Researcher: The binder covers a patch of loops, strands and helix on a DUF1795 domain-containing protein from Nonomuraea phyllanthi, where prolines and aromatic rings lie among charged side chains.

The target sequence is: MEKPDFGYAVHVPQGWDESLPDMKISPWETARFGDPADRRHNFTVYRAPTPPIWTASETAERVQARLKATGFGEFQITSAEIDGRAGTRLDGVKRDAGRTWAIRQYFVVAHDVCFTLGFGSFMPEEDDWLFTAMAERFEILALA

The starting minibinder, 69 residues long, is: MKEVLDYLINRLKRTKDPAERSFILYAISEVYDFIKSGLDSDEEVRRRFLRFLRRSYREFKRLRRLFRR

A model of the two together, with the target as the first chain:
């Protein structure tokens, strides 16, 4: 699925639906995908202008701090490659009422914008292969 | 930069549109982190940051137009 107005393309599982972004939550959400038959997981793409003073790694650290304030913990920040470009991966969990919500976010800068690939799951071990495959297939399109 | 932060906070108080509020909160967070970094004391860095904020608002408006239909 191509998003030419935003300069990227994604591959989502068959049967997943796209929801219209809710700009009340984030001004930078461009697409949200989920399985209507199984709400255990989702995928969201953000596209924001690159701040002049932050790397992708520093951006991940800033996002980690904001997530910590909302109850996430157990963070890890690691290297990643997205569409042949060096990027950063942030993992974390929020534990609530006996359930664990795991997040995995990839940050990559291209064309003076920062793309964020946001994955979430209640069953992260079962979804690890899926999120890895989806991140590997994310494409940054050439400027028009 | 404290003046920019004060302006944005005051603007947030007067803004009712949820999407516009979302952007103002984003801008407040960016300005706050910039001040906390100490890099706002460098005039050249401050100018680049202000250009980034203006660009961000233009991009936000473009996104709103694309999704409003």

How do they meet?

Modeller: The binder's second helix runs from the target loop carrying Met23, Pro27 and Trp28 to target Arg62 and Arg66. Its third helix crosses the target's proline-rich stretch, Pro49 to Pro52, and ends near target Phe6. All structures and outcomes here are computed predictions, untested by experiment.

Researcher: The starting sequence is our working design. What happens in a round combining Ser29Tyr, Glu30Trp and Arg55Asn?

Modeller: Predicted affinity is far lower. The new rings reach target Arg66, Trp28 and Trp54, but binder positions 30 and 55 give up salt bridges to target Arg62 and Asp112. Added bulk probably cannot repay the lost charge pairing, though no single change can be blamed.

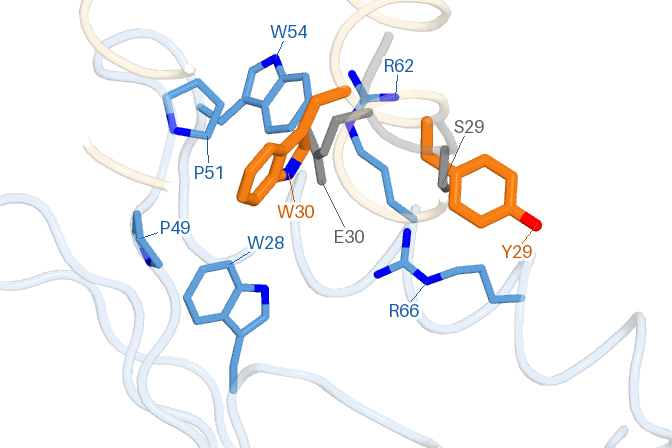
Glu30Trp and Ser29Tyr near target Trp28, Trp54, Arg62 and Arg66, with old side chains gray, new ones orange and target residues blue. Here and below, any dashes link polar atoms that lie close in one sampled model; some don't hold up in repeat predictions, and the text doesn't count them.

Researcher: What about Arg48Tyr, in the third helix?

Modeller: It is predicted to be deleterious. The tyrosine touches target Pro51 as well as Pro52, but binder Phe52 loses its own contact with that second proline. A rigid ring here may compete with its neighbour.

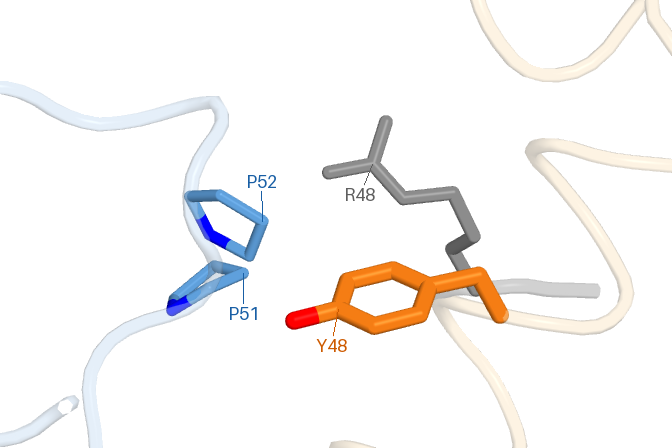
Arg48Tyr beside target Pro51 and Pro52.

Researcher: And Leu63Gln, further along that helix?

Modeller: Predicted binding is essentially unchanged, so the working design keeps leucine, which rests against target Phe6 and Trp28. Glutamine retains the former and trades the latter for a hydrogen bond to target Arg47, apparently an even exchange.

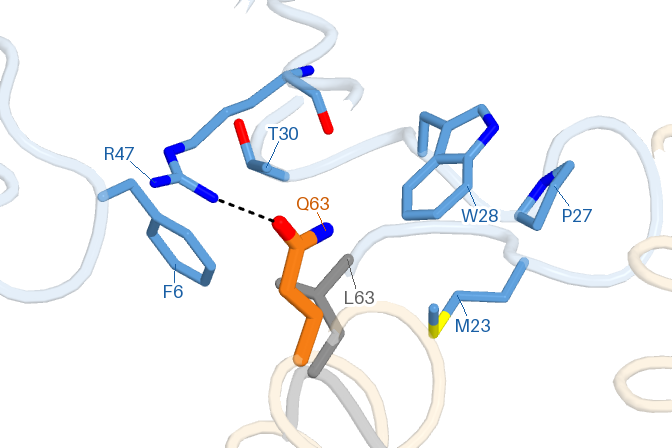
Leu63Gln among target Phe6, Trp28 and Arg47.

Researcher: How do Glu30Ser and Glu59Asp fare together?

Modeller: The modelled interface deteriorates sharply. Binder Ser30 touches target Trp54 but has no charge to offer target Arg62. Binder Asp59 still lies against target Trp28 and Pro49, yet loses the salt bridge to target Arg47, plausibly because it is a carbon shorter. Either loss could matter.

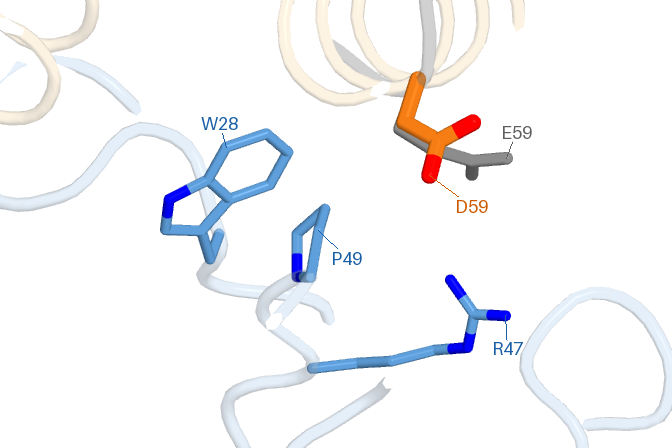
Glu59Asp with target Trp28, Arg47 and Pro49.

Researcher: What comes of Asp33Arg, Phe49Ala and Phe67Leu?

Modeller: The set is predicted to be neutral and is not kept. Binder Arg33 puts a like charge beside target Arg62, Ala49 leaves target Pro52, and Leu67 lets go of target Thr30. New contacts may compensate, including binder Arg33 and Ser37 against target Trp54.

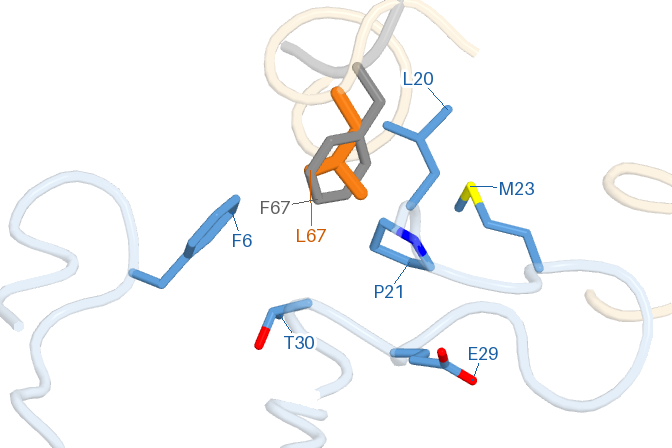
Phe67Leu near target Phe6, Pro21 and Thr30.

Researcher: And Pro18Gln with Arg48Val?

Modeller: The pair is predicted to be tolerated, without a gain to carry forward. Binder Gln18 meets target Lys24 as proline does, and Val48 meets target Pro52 as arginine does, which suggests that the latter contact needs no charge.

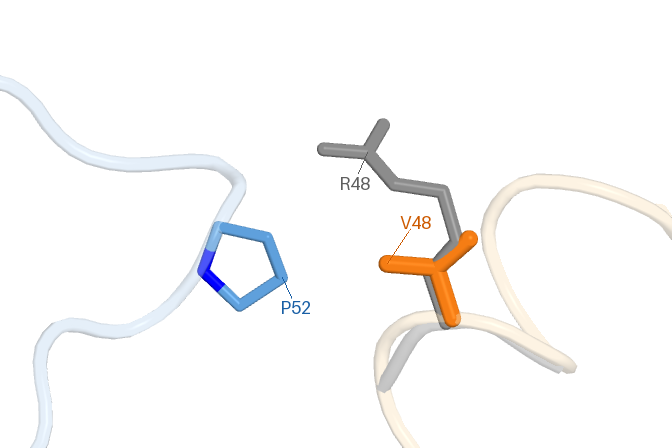
Arg48Val next to target Pro52.

Researcher: What do Tyr26Ile, Ser56Arg and Glu59Met do?

Modeller: They are predicted to be severely damaging, and the binder can no longer be placed reliably. All three original residues touch target Trp28, and binder Glu59 also pairs with target Arg47. Disturbing that cluster is a plausible cause, but there are no trustworthy new contacts to inspect.

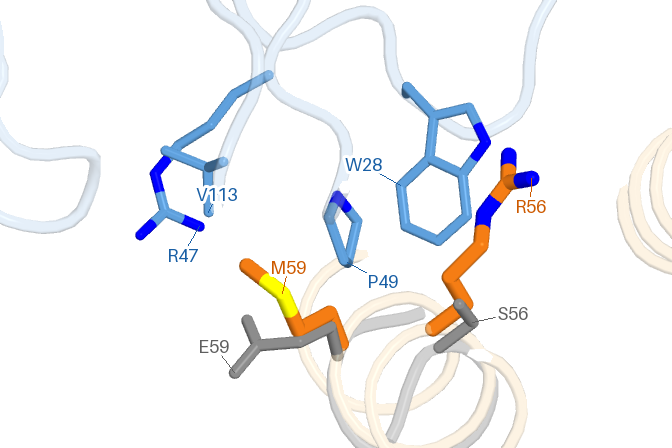
Glu59Met and Ser56Arg with target Trp28, Arg47, Pro49 and Val113.

Researcher: How about Phe49Trp alone?

Modeller: Predicted binding is reduced. The larger ring keeps the contact with target Pro52 and adds target Ile53, so the contacts do not explain the decline.

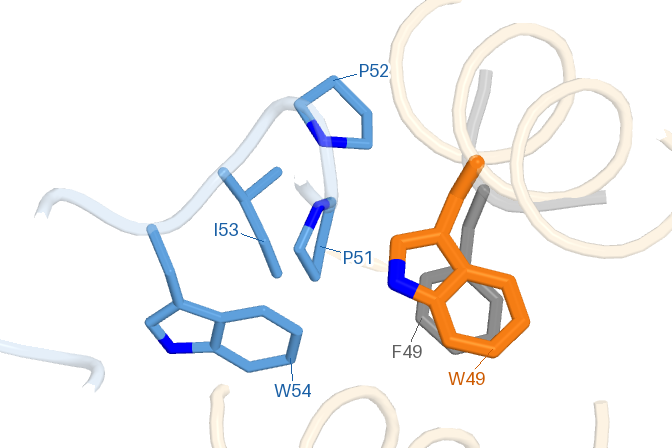
Phe49Trp beside target Pro51, Pro52, Ile53 and Trp54.

Researcher: What about Leu66Ile, near the binder's C-terminus?

Modeller: Predicted affinity is higher, and Ile66 enters the working design. Both isomers lie against target Asp5 and Phe6, while binder Asp33 loses its salt bridge to target Arg66. Branching closer to the backbone may fit this spot better, although the contacts reveal no clear reason.

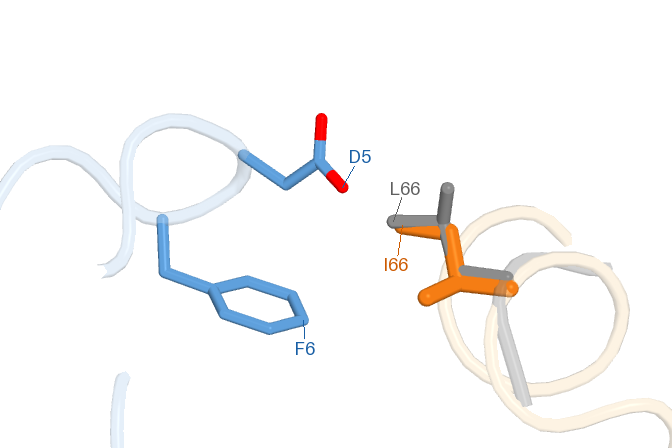
Leu66Ile against target Asp5 and Phe6.

Researcher: On that background, what follows from Tyr26Trp and Phe67Ile?

Modeller: The modelled interface deteriorates. Binder Trp26 stays on target Pro27 and Trp28, while Ile67 keeps target Pro21 but exchanges target Phe6 and Thr30 for Met23. Binder Arg55 also loses its salt bridge to target Asp112. This round cannot separate the two changes.

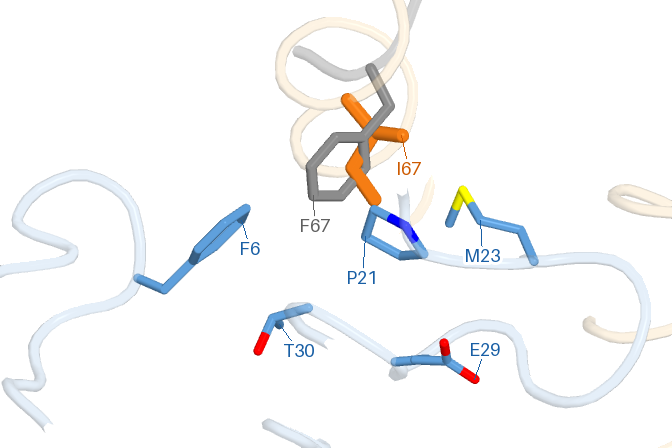
Phe67Ile among target Phe6, Pro21, Met23 and Thr30.

Researcher: And Ala19Val with Glu30Asp, both in the second helix?

Modeller: Predicted affinity is about the same, so the working design stands. Valine settles against target Met23, which alanine only grazes. Binder Asp30 touches target Trp54 and pairs with target Arg66 instead of Arg62. Binder Phe49 shifts toward target Pro51 and Trp54, but lost contacts at target Pro52 and Ile53 may offset these gains.

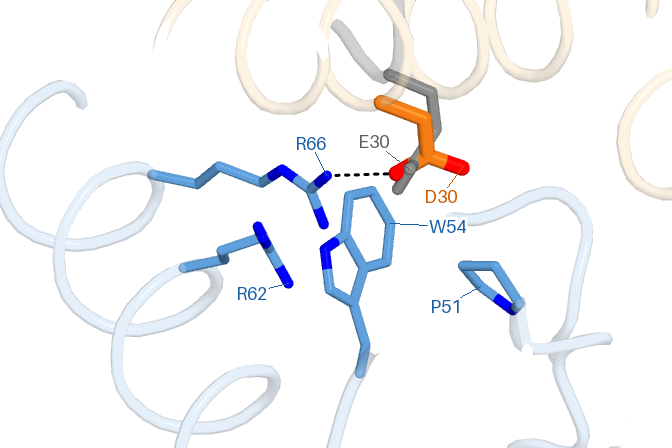
Glu30Asp near target Trp54, Arg62 and Arg66.

Researcher: What is the effect of Arg48Asn and Arg64Leu?

Modeller: They are predicted to be neutral and are left out. Binder Asn48 hardly reaches target Pro52, while Leu64 preserves the contact with target Met23. Leucine can presumably supply the same nonpolar surface as the stem of arginine.

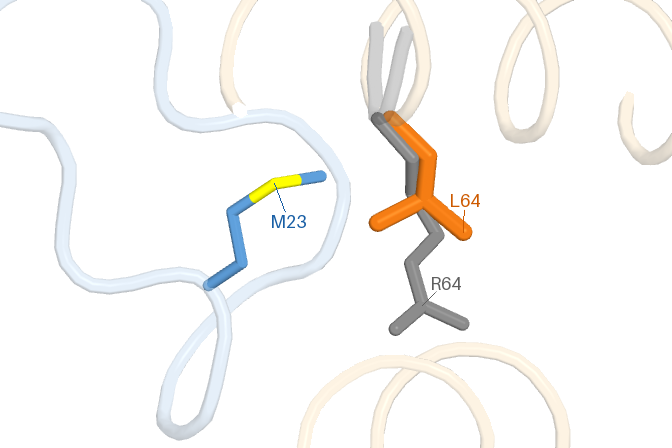
Arg64Leu beside target Met23.

Researcher: What does Tyr26Trp do by itself?

Modeller: It is predicted to be deleterious, so it could account for the earlier decline alongside Phe67Ile. Either ring covers target Pro27 and Trp28, but with tryptophan, binder Phe49 comes away from target Pro52. The bigger ring may alter how the helices sit.

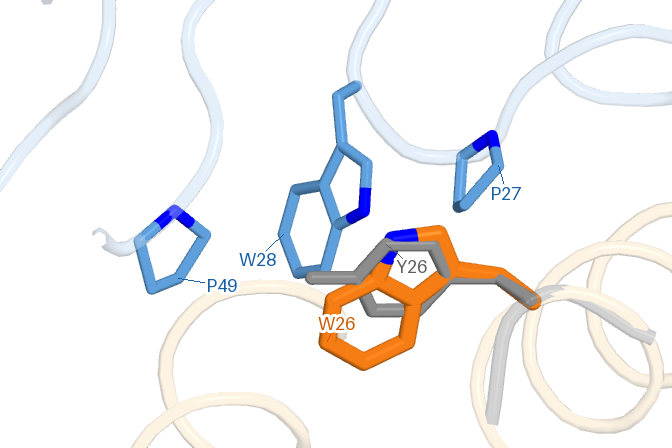
Tyr26Trp with target Pro27, Trp28 and Pro49.

Researcher: Suppose Ala19Val and Glu30Asp come with Leu63Ala?

Modeller: The modelled interface improves, and all three join the working design. Binder Ala63 keeps target Phe6 but releases target Trp28. Val19 meets target Met23, and Asp30 touches target Trp54 while pairing with target Arg62. Binder Phe49 moves onto target Pro51 and Trp54, and Arg55 trades its salt bridge with target Asp112 for a hydrogen bond to the backbone of target Thr50.

Since the other two changes together are neutral, Leu63Ala makes the difference in this setting, perhaps by giving the helices room to settle. Its effect alone is unknown.

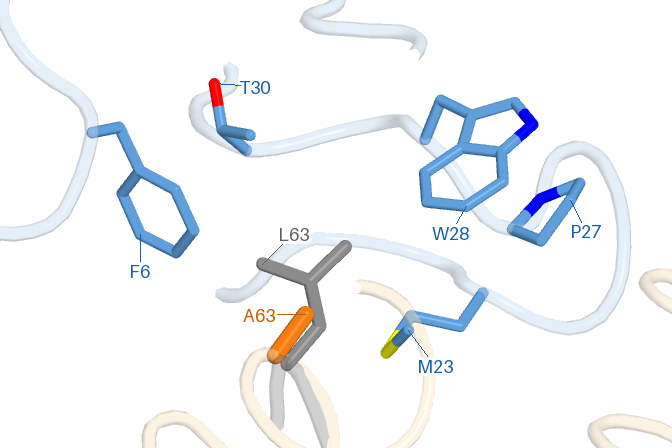
Leu63Ala among target Phe6, Met23 and Trp28.

Researcher: How do Phe23Tyr and Arg64Glu compare with that?

Modeller: Predicted binding is about unchanged, and neither is adopted. Binder Tyr23 reaches target Pro27 in addition to Trp28. Glu64 largely withdraws from target Met23, but binder Phe67 picks that residue up, which may even things out.

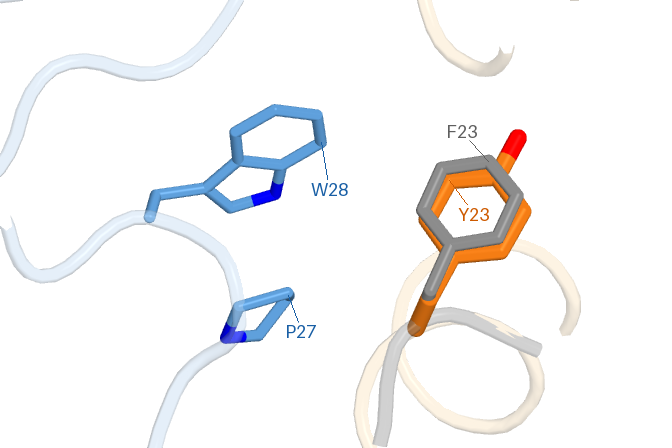
Phe23Tyr beside target Pro27 and Trp28.

Researcher: And Phe49Met with Phe60Tyr?

Modeller: Predicted affinity is lower. Binder Met49 only brushes target Pro51 and Trp54, and Tyr60 keeps target Pro27 and Trp28 but loses Met23. Flat rings sit well against proline, and a hydroxyl can be awkward in a nonpolar patch, so either change could be responsible.

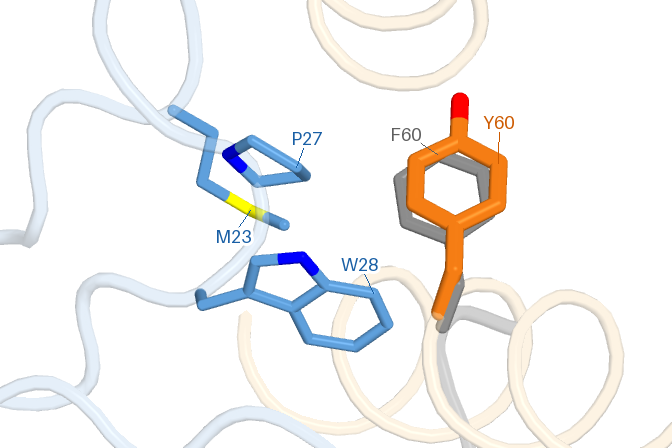
Phe60Tyr near target Met23, Pro27 and Trp28.

Researcher: What about Arg48Ser together with Phe67Ile?

Modeller: The pair is predicted to be beneficial, and both enter the working design. Binder Arg48 has no stable target partner by now, and serine merely skims target Pro52. Ile67 exchanges target Thr30 for Met23, this time keeping target Phe6 as well as Pro21. That more hydrophobic grouping may help, but the credit cannot be divided.

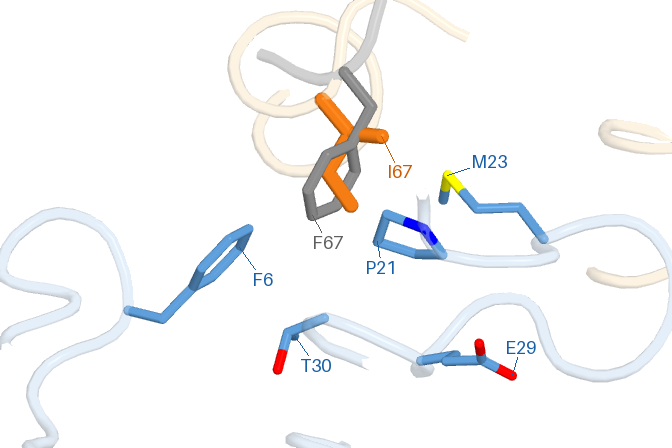
Phe67Ile with target Phe6, Pro21, Met23 and Thr30.

Researcher: What happens with Val19Leu?

Modeller: Predicted binding is greatly reduced, with no dependable placement of the binder. Valine rests on target Met23, and alanine is also accommodated here, so the longer leucine may exceed the available space.

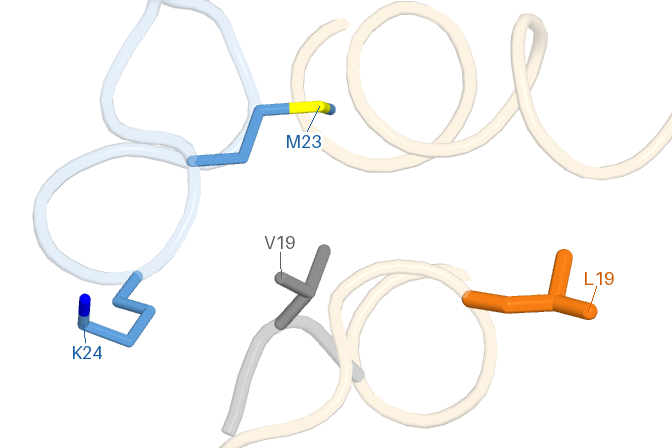
Val19Leu laid onto the earlier design's pose, beside target Met23 and Lys24.

Researcher: And Phe52Val?

Modeller: It is predicted to be damaging. Valine still touches target Pro49, Thr50 and Pro51, but binder Arg55 loses its hydrogen bond to the backbone of target Thr50, and Glu59 leaves target Trp28. The broad ring may hold this stretch of helix in position for its neighbours.

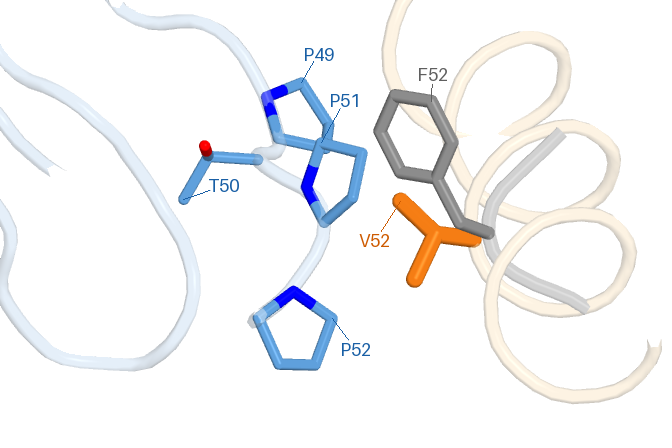
Phe52Val against target Pro49, Thr50, Pro51 and Pro52.

Researcher: Which design comes out best overall?

Modeller: The one carrying Ala19Val, Glu30Asp, Arg48Ser, Leu63Ala, Leu66Ile and Phe67Ile. Its predicted binding is greatly improved over the start, and its interface is modelled with confidence.

Its sequence is: MKEVLDYLINRLKRTKDPVERSFILYAISDVYDFIKSGLDSDEEVRRSFLRFLRRSYREFKRARRIIRR

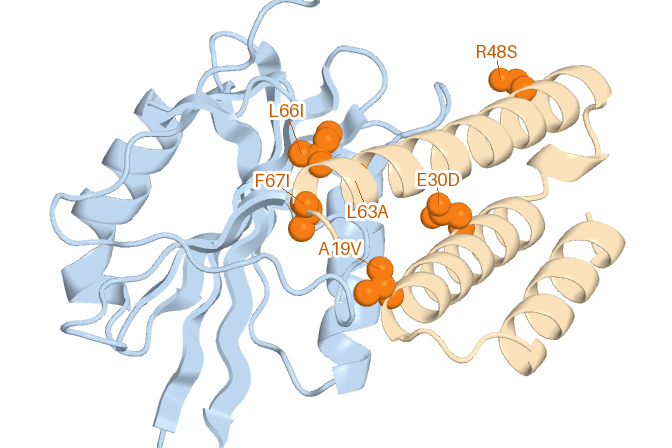
The whole final complex, with the target pale blue, the binder pale orange and side chains that differ from the start as orange spheres.

Researcher: So what does this target want from a binder?

Modeller: The predictions favor aromatic rings over its prolines and tryptophans: binder Tyr26 and Phe60 on target Pro27 and Trp28, binder Phe52 along target Pro49 to Pro51, and binder Phe49 on target Pro51 and Trp54. They favor acids facing its arginines, with binder Asp30 at target Arg62 and Glu59 long enough to reach target Arg47. Binder Arg55 adds hydrogen bonds to the target backbone.

Around target Phe6 and Met23, they prefer compact aliphatic side chains: Val19, Ala63, Ile66 and Ile67 on the binder, although only Ile66 shows its benefit as a lone change. Binder positions 18, 48 and 64 appear more permissive.

They disfavor tryptophan at binder positions 26 and 49, tyrosine at 48, valine at 52 and especially leucine at 19, along with combinations that remove the salt bridges at 30 or 59. A larger side chain can touch more of this target and still lower predicted affinity.